Learning to design a minibinder for a cupin protein

The target is a cupin type-2 domain-containing protein.

Target sequence: MAGYHGAIENLTLTNTNFRQVLFTGKHSQLVLMNLKPRQEIGMEVHDNVDQFFRFEKGTGKVVIDKTEYQVVDGDAVVVPAGSIHNIVNTSESEDLKLYTVYSPPNHPDRTVHKTKEEADKAEREEHRH

Starting binder sequence: SIEEELEYYKDLIYYMIYILLRMKNAVKRELKKAKEEGEDEEVIKMLEEMLDFLDEMLEFFMALLKEVKEAMEAEKKAQ

This is the structural model for those sequences.
């Protein structure tokens, strides 16, 4: 398996997809995300996946369990497996640009969801049929 | 106090959401296993209906959490 190399800051800043998998290794998965104004990922728990987030541009709120953190450019967050979490774009006008690393991989390789709605639909269909 | 009651409800609702998310993940694992093992269509349908029910409950409690947080903010401004 070949490794990955990329201009991650620029890729994150220019990404407009809600979710785009860049690289899937055996033990980690690199994913770009973009949240439109007031958009959020949604409350969830990963039972067996730690998730690293890096915010490159914008303002947001991260929920980990009962704690809320404000995040800005350059901030990082690690959500341990088993923690309830959410990522919220708190801006009314600007996108929140971030990338995330799942450990281990969480999504099918090469997944691209252009919008939150596409991501939500894919999740429903994955489990129902 | 009103503030203490709101904080109690917020914590309880968070815990309910946490439980529901964990149950949803467990049902998802059972559904995947059932499909892989070729279980009866009726078992698979039951598990899918459980996921639908859990999604409905999550929606309800997430909306309730939002209302409680808004009430907590309003209480702070009134002081």
């Amino acid at each position: 398996m070949a490794g990955y190399h990329g201009a991650i800051e620029n890729l994150t800043l220019t990404n407009t997809n809600f979710r785009q998998v860049l690289f899937t290794g055996k033990h980690s998965q690199l994913v770009l995300m973009n949240l439109k104004p007031r958009q959020e990922i949604g409350m969830e728990v990963h039972d067996n996946v730690d998730q690293f987030f890096r915010f490159e541009k914008g303002t947001g709120k991260v929920v980990i369990d009962k704690t809320e953190y404000q995040v800005v450019d350059g901030d990082a967050v690690v959500v341990p497996a088993g923690s309830i979490h959410n990522i919220v774009n708190t801006s009314e006008s600007e996108d929140l640009k971030l990338y995330t690393v799942y450990s281990p991989p969480n999504h099918p390789d090469r997944t691209v969801h252009k919008t939150k709605e596409e991501a939500d639909k894919a999740e429903r269909e994955e489990h129902r049929h | 106090s009103i503030e203490e009651e709101l904080e109690y409800y917020k914590d309880l609702i968070y815990y309910m959401i946490y439980i529901l998310l964990r149950m949803k993940n467990a049902v998802k694992r059972e559904l995947k296993k059932a499909k892989e093992e070729g279980e009866d269509e009726e078992v698979i349908k039951m598990l899918e209906e459980m996921l639908d029910f859990l999604d409905e409950m999550l929606e309800f409690f997430m909306a309730l959490l939002k209302e409680v947080k808004e009430a907590m903010e309003a209480e702070k401004k009134a002081q």

All structures and binding outcomes here are computed predictions rather than measurements.

Does Y18H/D55Y/E56D, spanning both binder helices, leave the binder binding better or worse than the starting design?

Result: Far better, by prediction, and this mutant becomes the best design so far. On the first helix, Tyr18 lay against target Val45, whereas His18 meets Ile84 and hydrogen-bonds to the Gly82 backbone. On the second, positions 55 and 56 had no lasting contact. Now Tyr55 rests against target Glu123 and Arg124, hydrogen-bonding to Glu123, while Asp56 forms a salt bridge with Arg124. Engaging this target helix plausibly helps, though the three substitutions share the credit.

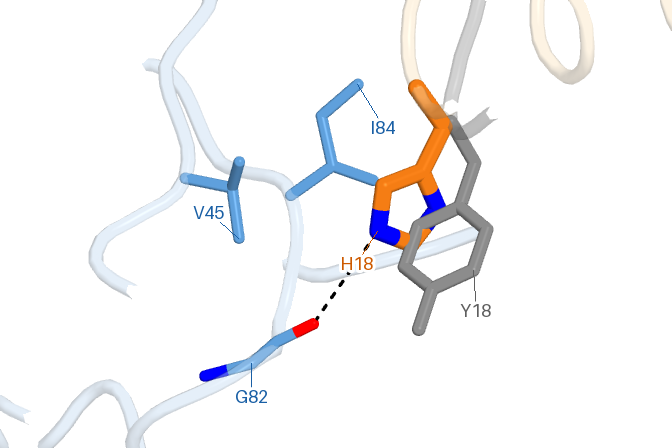
Y18H beside target Val45, Gly82 and Ile84, with the old side chain gray, the new one orange and target residues blue. These views use one predicted model apiece and draw its polar contacts as dashes; the text goes by what most predictions agree on, which may be fewer bonds.

True or false: with L21V/R29K in the first helix, the binder no longer binds as well as the best design so far?

Result: True; predicted binding is far worse. Binder Leu21 nestled against target Glu44, Val45 and Ile84, and Arg29 paired with Asp47. The mutant cannot be placed reliably, so its contacts are unknown. Lysine keeps the charge, which makes the shorter valine a suspect, but not a proven cause.

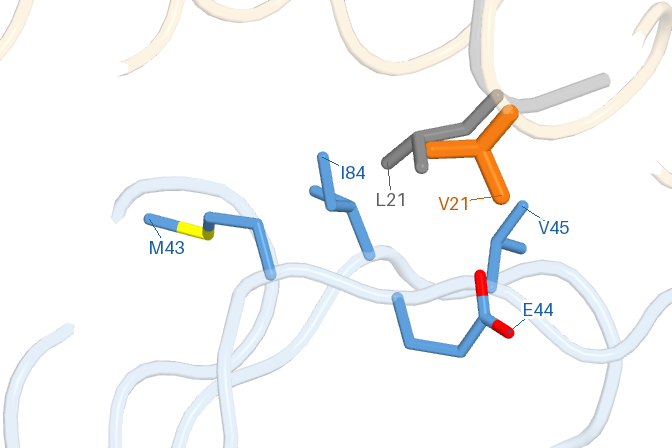
L21V with target Met43, Glu44, Val45 and Ile84.

Relative to the best design so far, is I17V/Y55Q, with one substitution per helix, a tighter or looser binder?

Result: Much looser, as modelled. Binder Val17 keeps isoleucine's contact with target Met43 and adds Ile84. Gln55, however, only grazes Arg124, giving up tyrosine's broad contact and its hydrogen bonds to Glu123. Losing the ring seems the likelier cause.

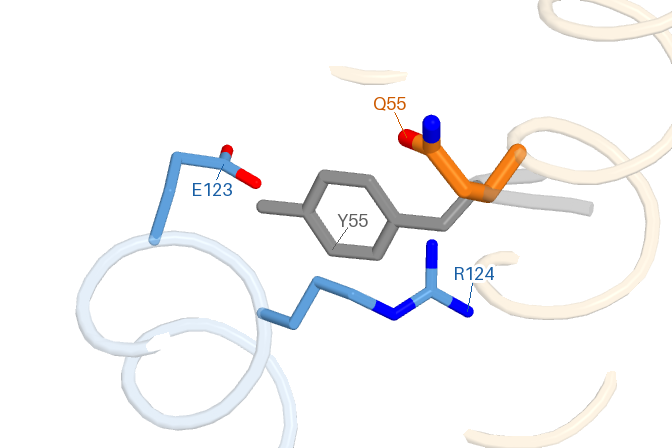
Y55Q with target Glu123 and Arg124.

Does binding get worse or better with L51F/Y55H, both in the second helix?

Result: Worse, the prediction says. Binder Phe51 lies against target His127, as leucine did. His55 makes no lasting contact, suggesting that a smaller, more polar ring cannot stand in for tyrosine against Glu123 and Arg124.

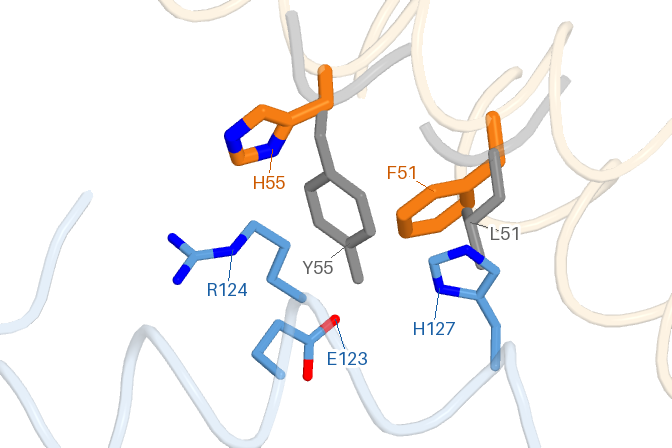
Y55H and L51F with target Glu123, Arg124 and His127.

Does L31V/Y55N, which changes both helices, leave binding better or worse than in the best design so far?

Result: Far worse, by computation. Shortening binder Leu31 to valine leaves it only brushing target His127. Asn55 lets go of Glu123 and Arg124, and neighboring Asp56 loses its salt bridge. Both replacements are probably too short to cover this end of the site.

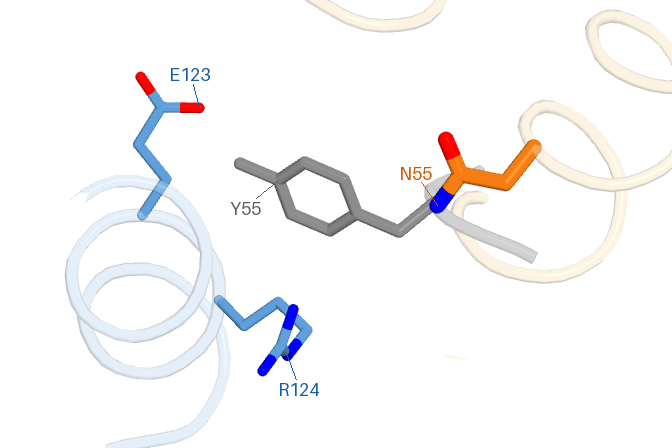
Y55N with target Glu123 and Arg124.

True or false: with E48A/L51I in the second helix, the binder no longer binds as well as the best design so far?

Result: False; it is predicted to bind better, and both substitutions are carried forward. Binder Glu48 leaned on target His127, while Ala48 hydrogen-bonds to it through the binder's backbone. Ile51 preserves leucine's contact with the same histidine. A small side chain at 48 may let the backbone approach, although the isoleucine could also contribute.

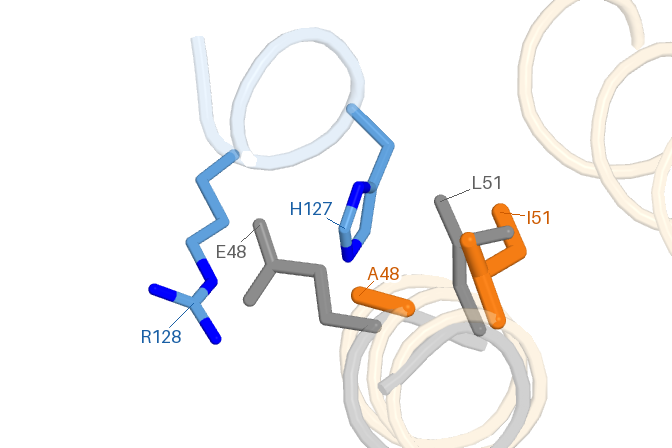
E48A and L51I with target His127 and Arg128.

Is D11W/A48L, with one substitution per helix, a tighter or looser binder than the best design so far?

Result: Looser, in the model. Binder Trp11 settles against target Lys66, which aspartate scarcely reached. Leu48 touches His127 but forfeits alanine's backbone hydrogen bond, perhaps because its bulk holds the backbone away. Larger side chains need not mean a better fit.

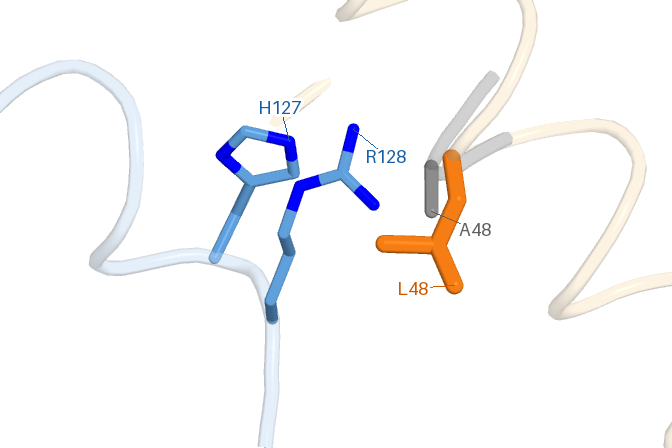
A48L with target His127 and Arg128.

With K24R/K45E, in the first and second helices respectively, does binding get worse or better?

Result: Better, by prediction, making this the best design so far. Binder Arg24 keeps lysine's salt bridges to target Glu44 and Glu123. Binder Lys45 had no lasting partner, but Glu45 pairs with target Arg128, which Ala48 now touches too. Matching that positive charge is an appealing explanation, though the two substitutions are not tested apart.

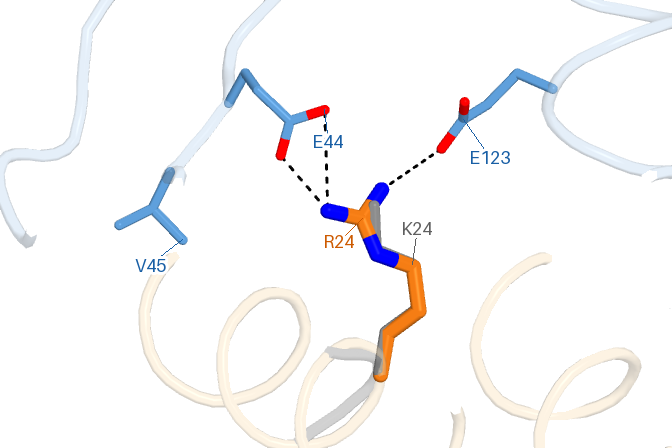
K24R with target Glu44, Val45 and Glu123.

Does E49D/M62K, in the second helix, leave binding better or worse than in the best design so far?

Result: Neither; predicted binding is about equal, and the mutant is not kept. Binder Asp49 forms a salt bridge with target Arg128, and Lys62 hydrogen-bonds to the Met43 backbone, where the old residues made only glancing contact. These new bonds do not explain the unchanged outcome.

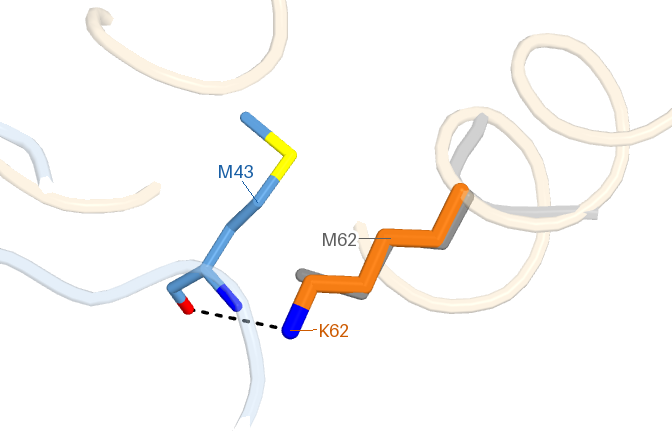
M62K with target Met43.

True or false: with E49Y/Y55D/L65M along the second helix, the binder no longer binds as well as the best design so far?

Result: True, and the predicted loss is large. Binder Tyr49 and Met65 lose their predecessors' faint contacts with target Arg128 and Met43. Asp55 merely skims His127, abandoning Glu123 and Arg124. It lacks tyrosine's broad surface, and its charge may be unwelcome near Glu123.

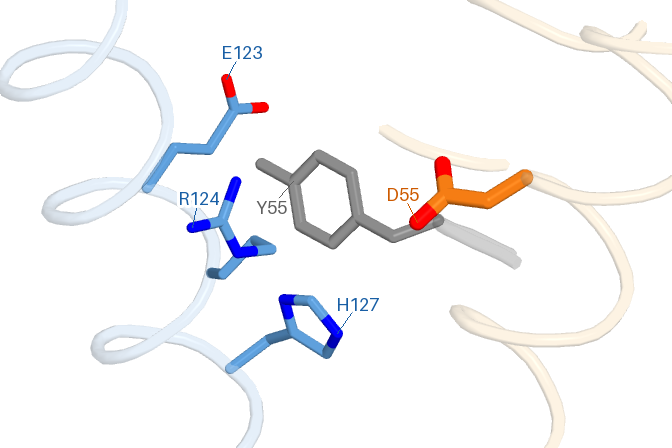
Y55D with target Glu123, Arg124 and His127.

Relative to the best design so far, is Y14F/R29Y/A48L, spread over both helices, tighter or looser?

Result: Looser, as computed. Binder Phe14 still meets target Met43 and Ile84, but without a hydroxyl it loses the hydrogen bond to the Asp65 backbone. Tyr29 gives up arginine's salt bridge to Asp47, and Leu48 again lacks the backbone bond to His127. Any of these polar losses could matter.

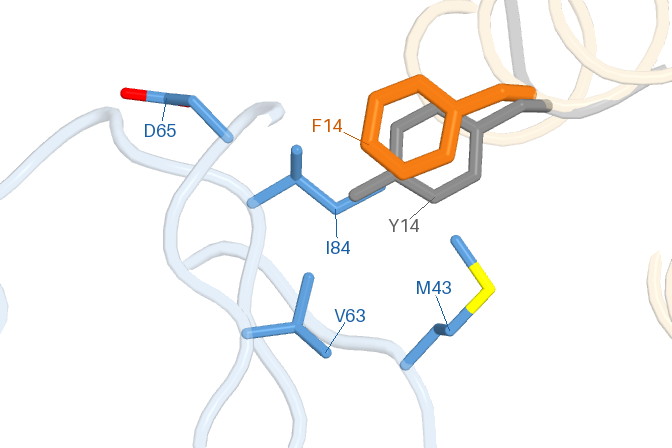
Y14F with target Met43, Val63, Asp65 and Ile84.

Does binding get worse or better with R24Y/D56Q, which removes a charge from each helix?

Result: Far worse, the model predicts, and the binder sits differently. Tyr24 lies against target Met43 in place of arginine's salt bridges to Glu44 and Glu123, while Gln56 loses hold of Arg124. Those charge pairs may help set the binder's orientation.

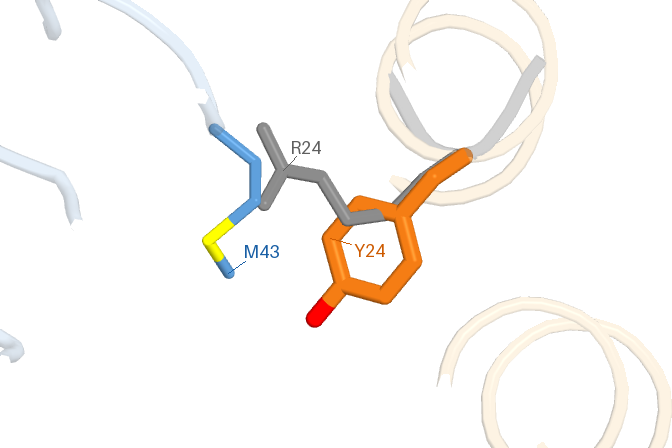
R24Y with target Met43, the old binder overlaid on the new pose.

Does H18V/R22I/R24M, all in the first helix, leave binding better or worse than in the best design so far?

Result: Worse, by prediction. Binder Val18 retains histidine's contact with target Ile84, and Ile22 loses only a slight touch on Val45. Uncharged Met24 cannot pair with Glu44 and Glu123, which is probably the more serious loss.

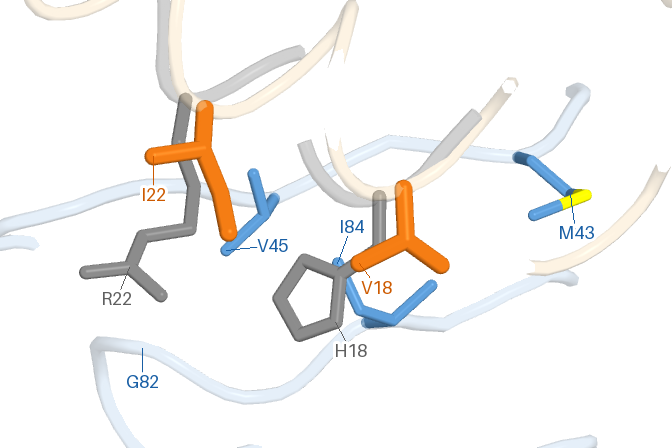
H18V and R22I with target Met43, Val45, Gly82 and Ile84.

True or false: with H18I/I51S, one substitution per helix, the binder no longer binds as well as the best design so far?

Result: True; it is expected to bind less well. Binder Ile18 still meets target Ile84, although Tyr14 and Leu21 no longer do. Ser51 hardly reaches His127, where isoleucine offered a nonpolar surface. Either change in fit could be responsible.

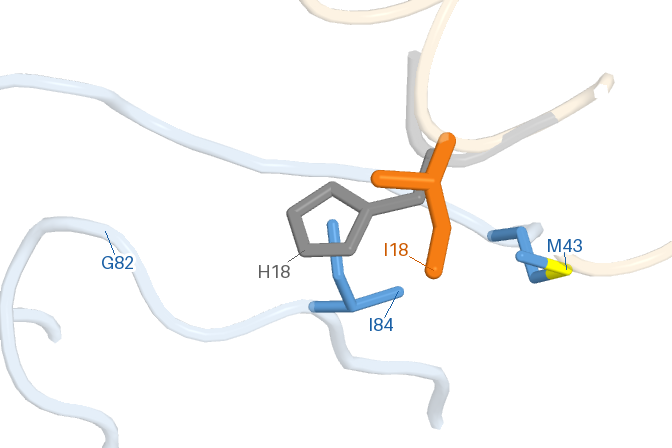
H18I with target Met43, Gly82 and Ile84.

Is N25Q/E45L/I51T, involving both helices, a tighter or looser binder than the best design so far?

Result: Much looser, as modelled. The longer binder Gln25 still bonds to target Asp47 and adds contact with His46, but loses asparagine's hydrogen bond to the Val45 backbone. Binder Leu45 gives up the salt bridge to Arg128. Thr51 stays against His127, yet nearby Ala48 disengages. The damage may lie at both ends of the site.

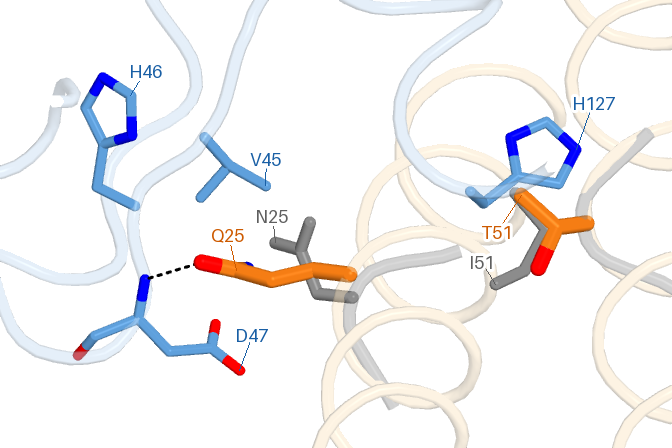
N25Q and I51T with target Val45, His46, Asp47 and His127.

With I51N/M62F in the second helix, does binding get worse or better?

Result: Far worse, by computation. Binder Phe62 makes fuller contact with target Met43 than methionine did, but polar Asn51 keeps little of isoleucine's contact with His127. Several polar links from the first helix also vanish. As with serine, a small polar residue seems poorly suited to position 51.

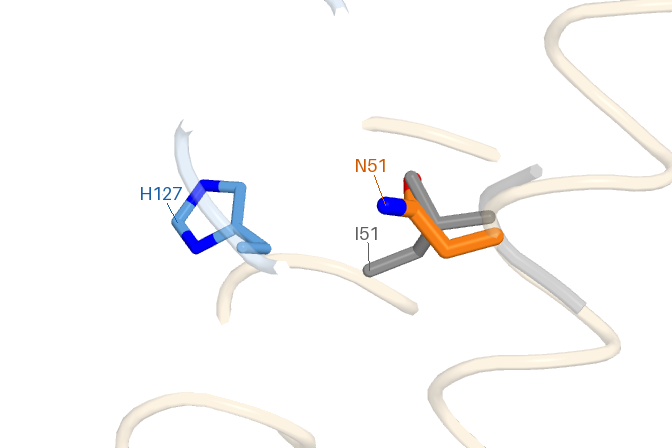
I51N with target His127.

Does N25Y/K35R/Y55F, across both helices, leave binding better or worse than in the best design so far?

Result: Far worse, in the prediction. Binder Arg35 keeps lysine's bond to the target His127 backbone. Tyr25 touches Asp47 but loses asparagine's hydrogen bonds to it and Val45. Phe55 still covers Glu123 and Arg124, without the bond to the Glu123 backbone. The missing hydrogen bonds probably matter, but the tyrosine hydroxyl cannot be singled out.

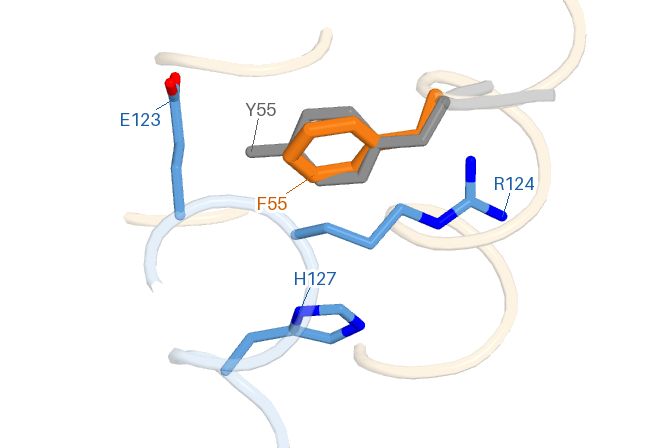
Y55F with target Glu123, Arg124 and His127.

True or false: with R24V/N25H in the first helix, the binder no longer binds as well as the best design so far?

Result: True; predicted binding falls sharply. Binder Val24 loses arginine's salt bridges to target Glu44 and Glu123. His25 keeps the bond to the Val45 backbone but trades Asp47 for Glu44. This acidic stretch appears to prefer the arginine and asparagine pair.

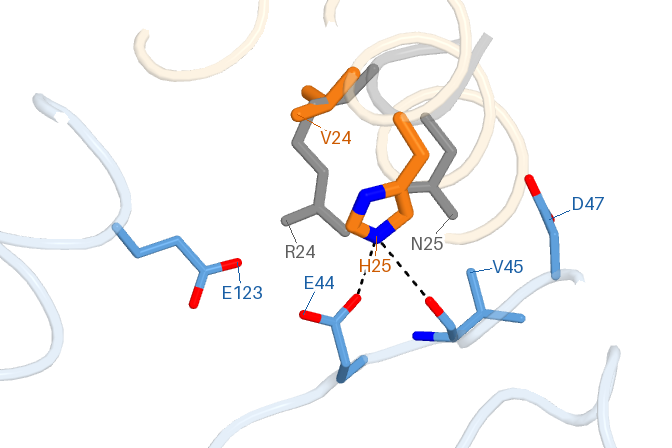
N25H and R24V with target Glu44, Val45, Asp47 and Glu123.

The best design overall carries Y18H/K24R/K45E/E48A/L51I/D55Y/E56D. It is predicted to bind far better than the starting design, with a confidently modelled interface.

Final binder sequence: SIEEELEYYKDLIYYMIHILLRMRNAVKRELKKAKEEGEDEEVIEMLAEMIDFLYDMLEFFMALLKEVKEAMEAEKKAQ

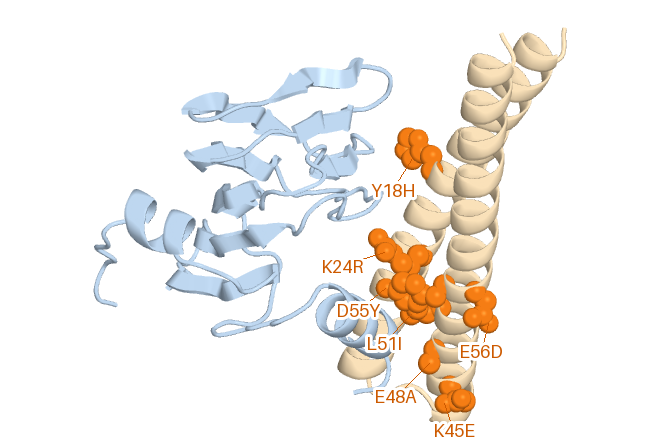
The final complex, with the target pale blue, the binder pale orange and side chains that differ from the start as orange spheres.

What does this target want? Substitutions always came in groups, so these preferences are inferred. On the binder's first helix, the predictions favor Tyr14, Ile17, His18 and Leu21 covering the patch around target Met43, Val45 and Ile84. They favor positive side chains at 24, 28 and 29, facing target Glu44, Glu123, Glu126 and Asp47, and a compact asparagine at 25 bonding to Asp47 and the Val45 backbone.

On the second helix, they favor tyrosine at 55 against target Glu123 and Arg124, with acidic residues at 45, 52 and 56 to meet Arg128 and Arg124. Around target His127, they favor a small alanine at 48 and nonpolar bulk from Ile51 and the first helix's Leu31.

The predictions argue against replacing binder Tyr55 or Asn25, removing the charge at 24, shortening Leu21 or Leu31, enlarging Ala48, or putting a small polar residue at 51.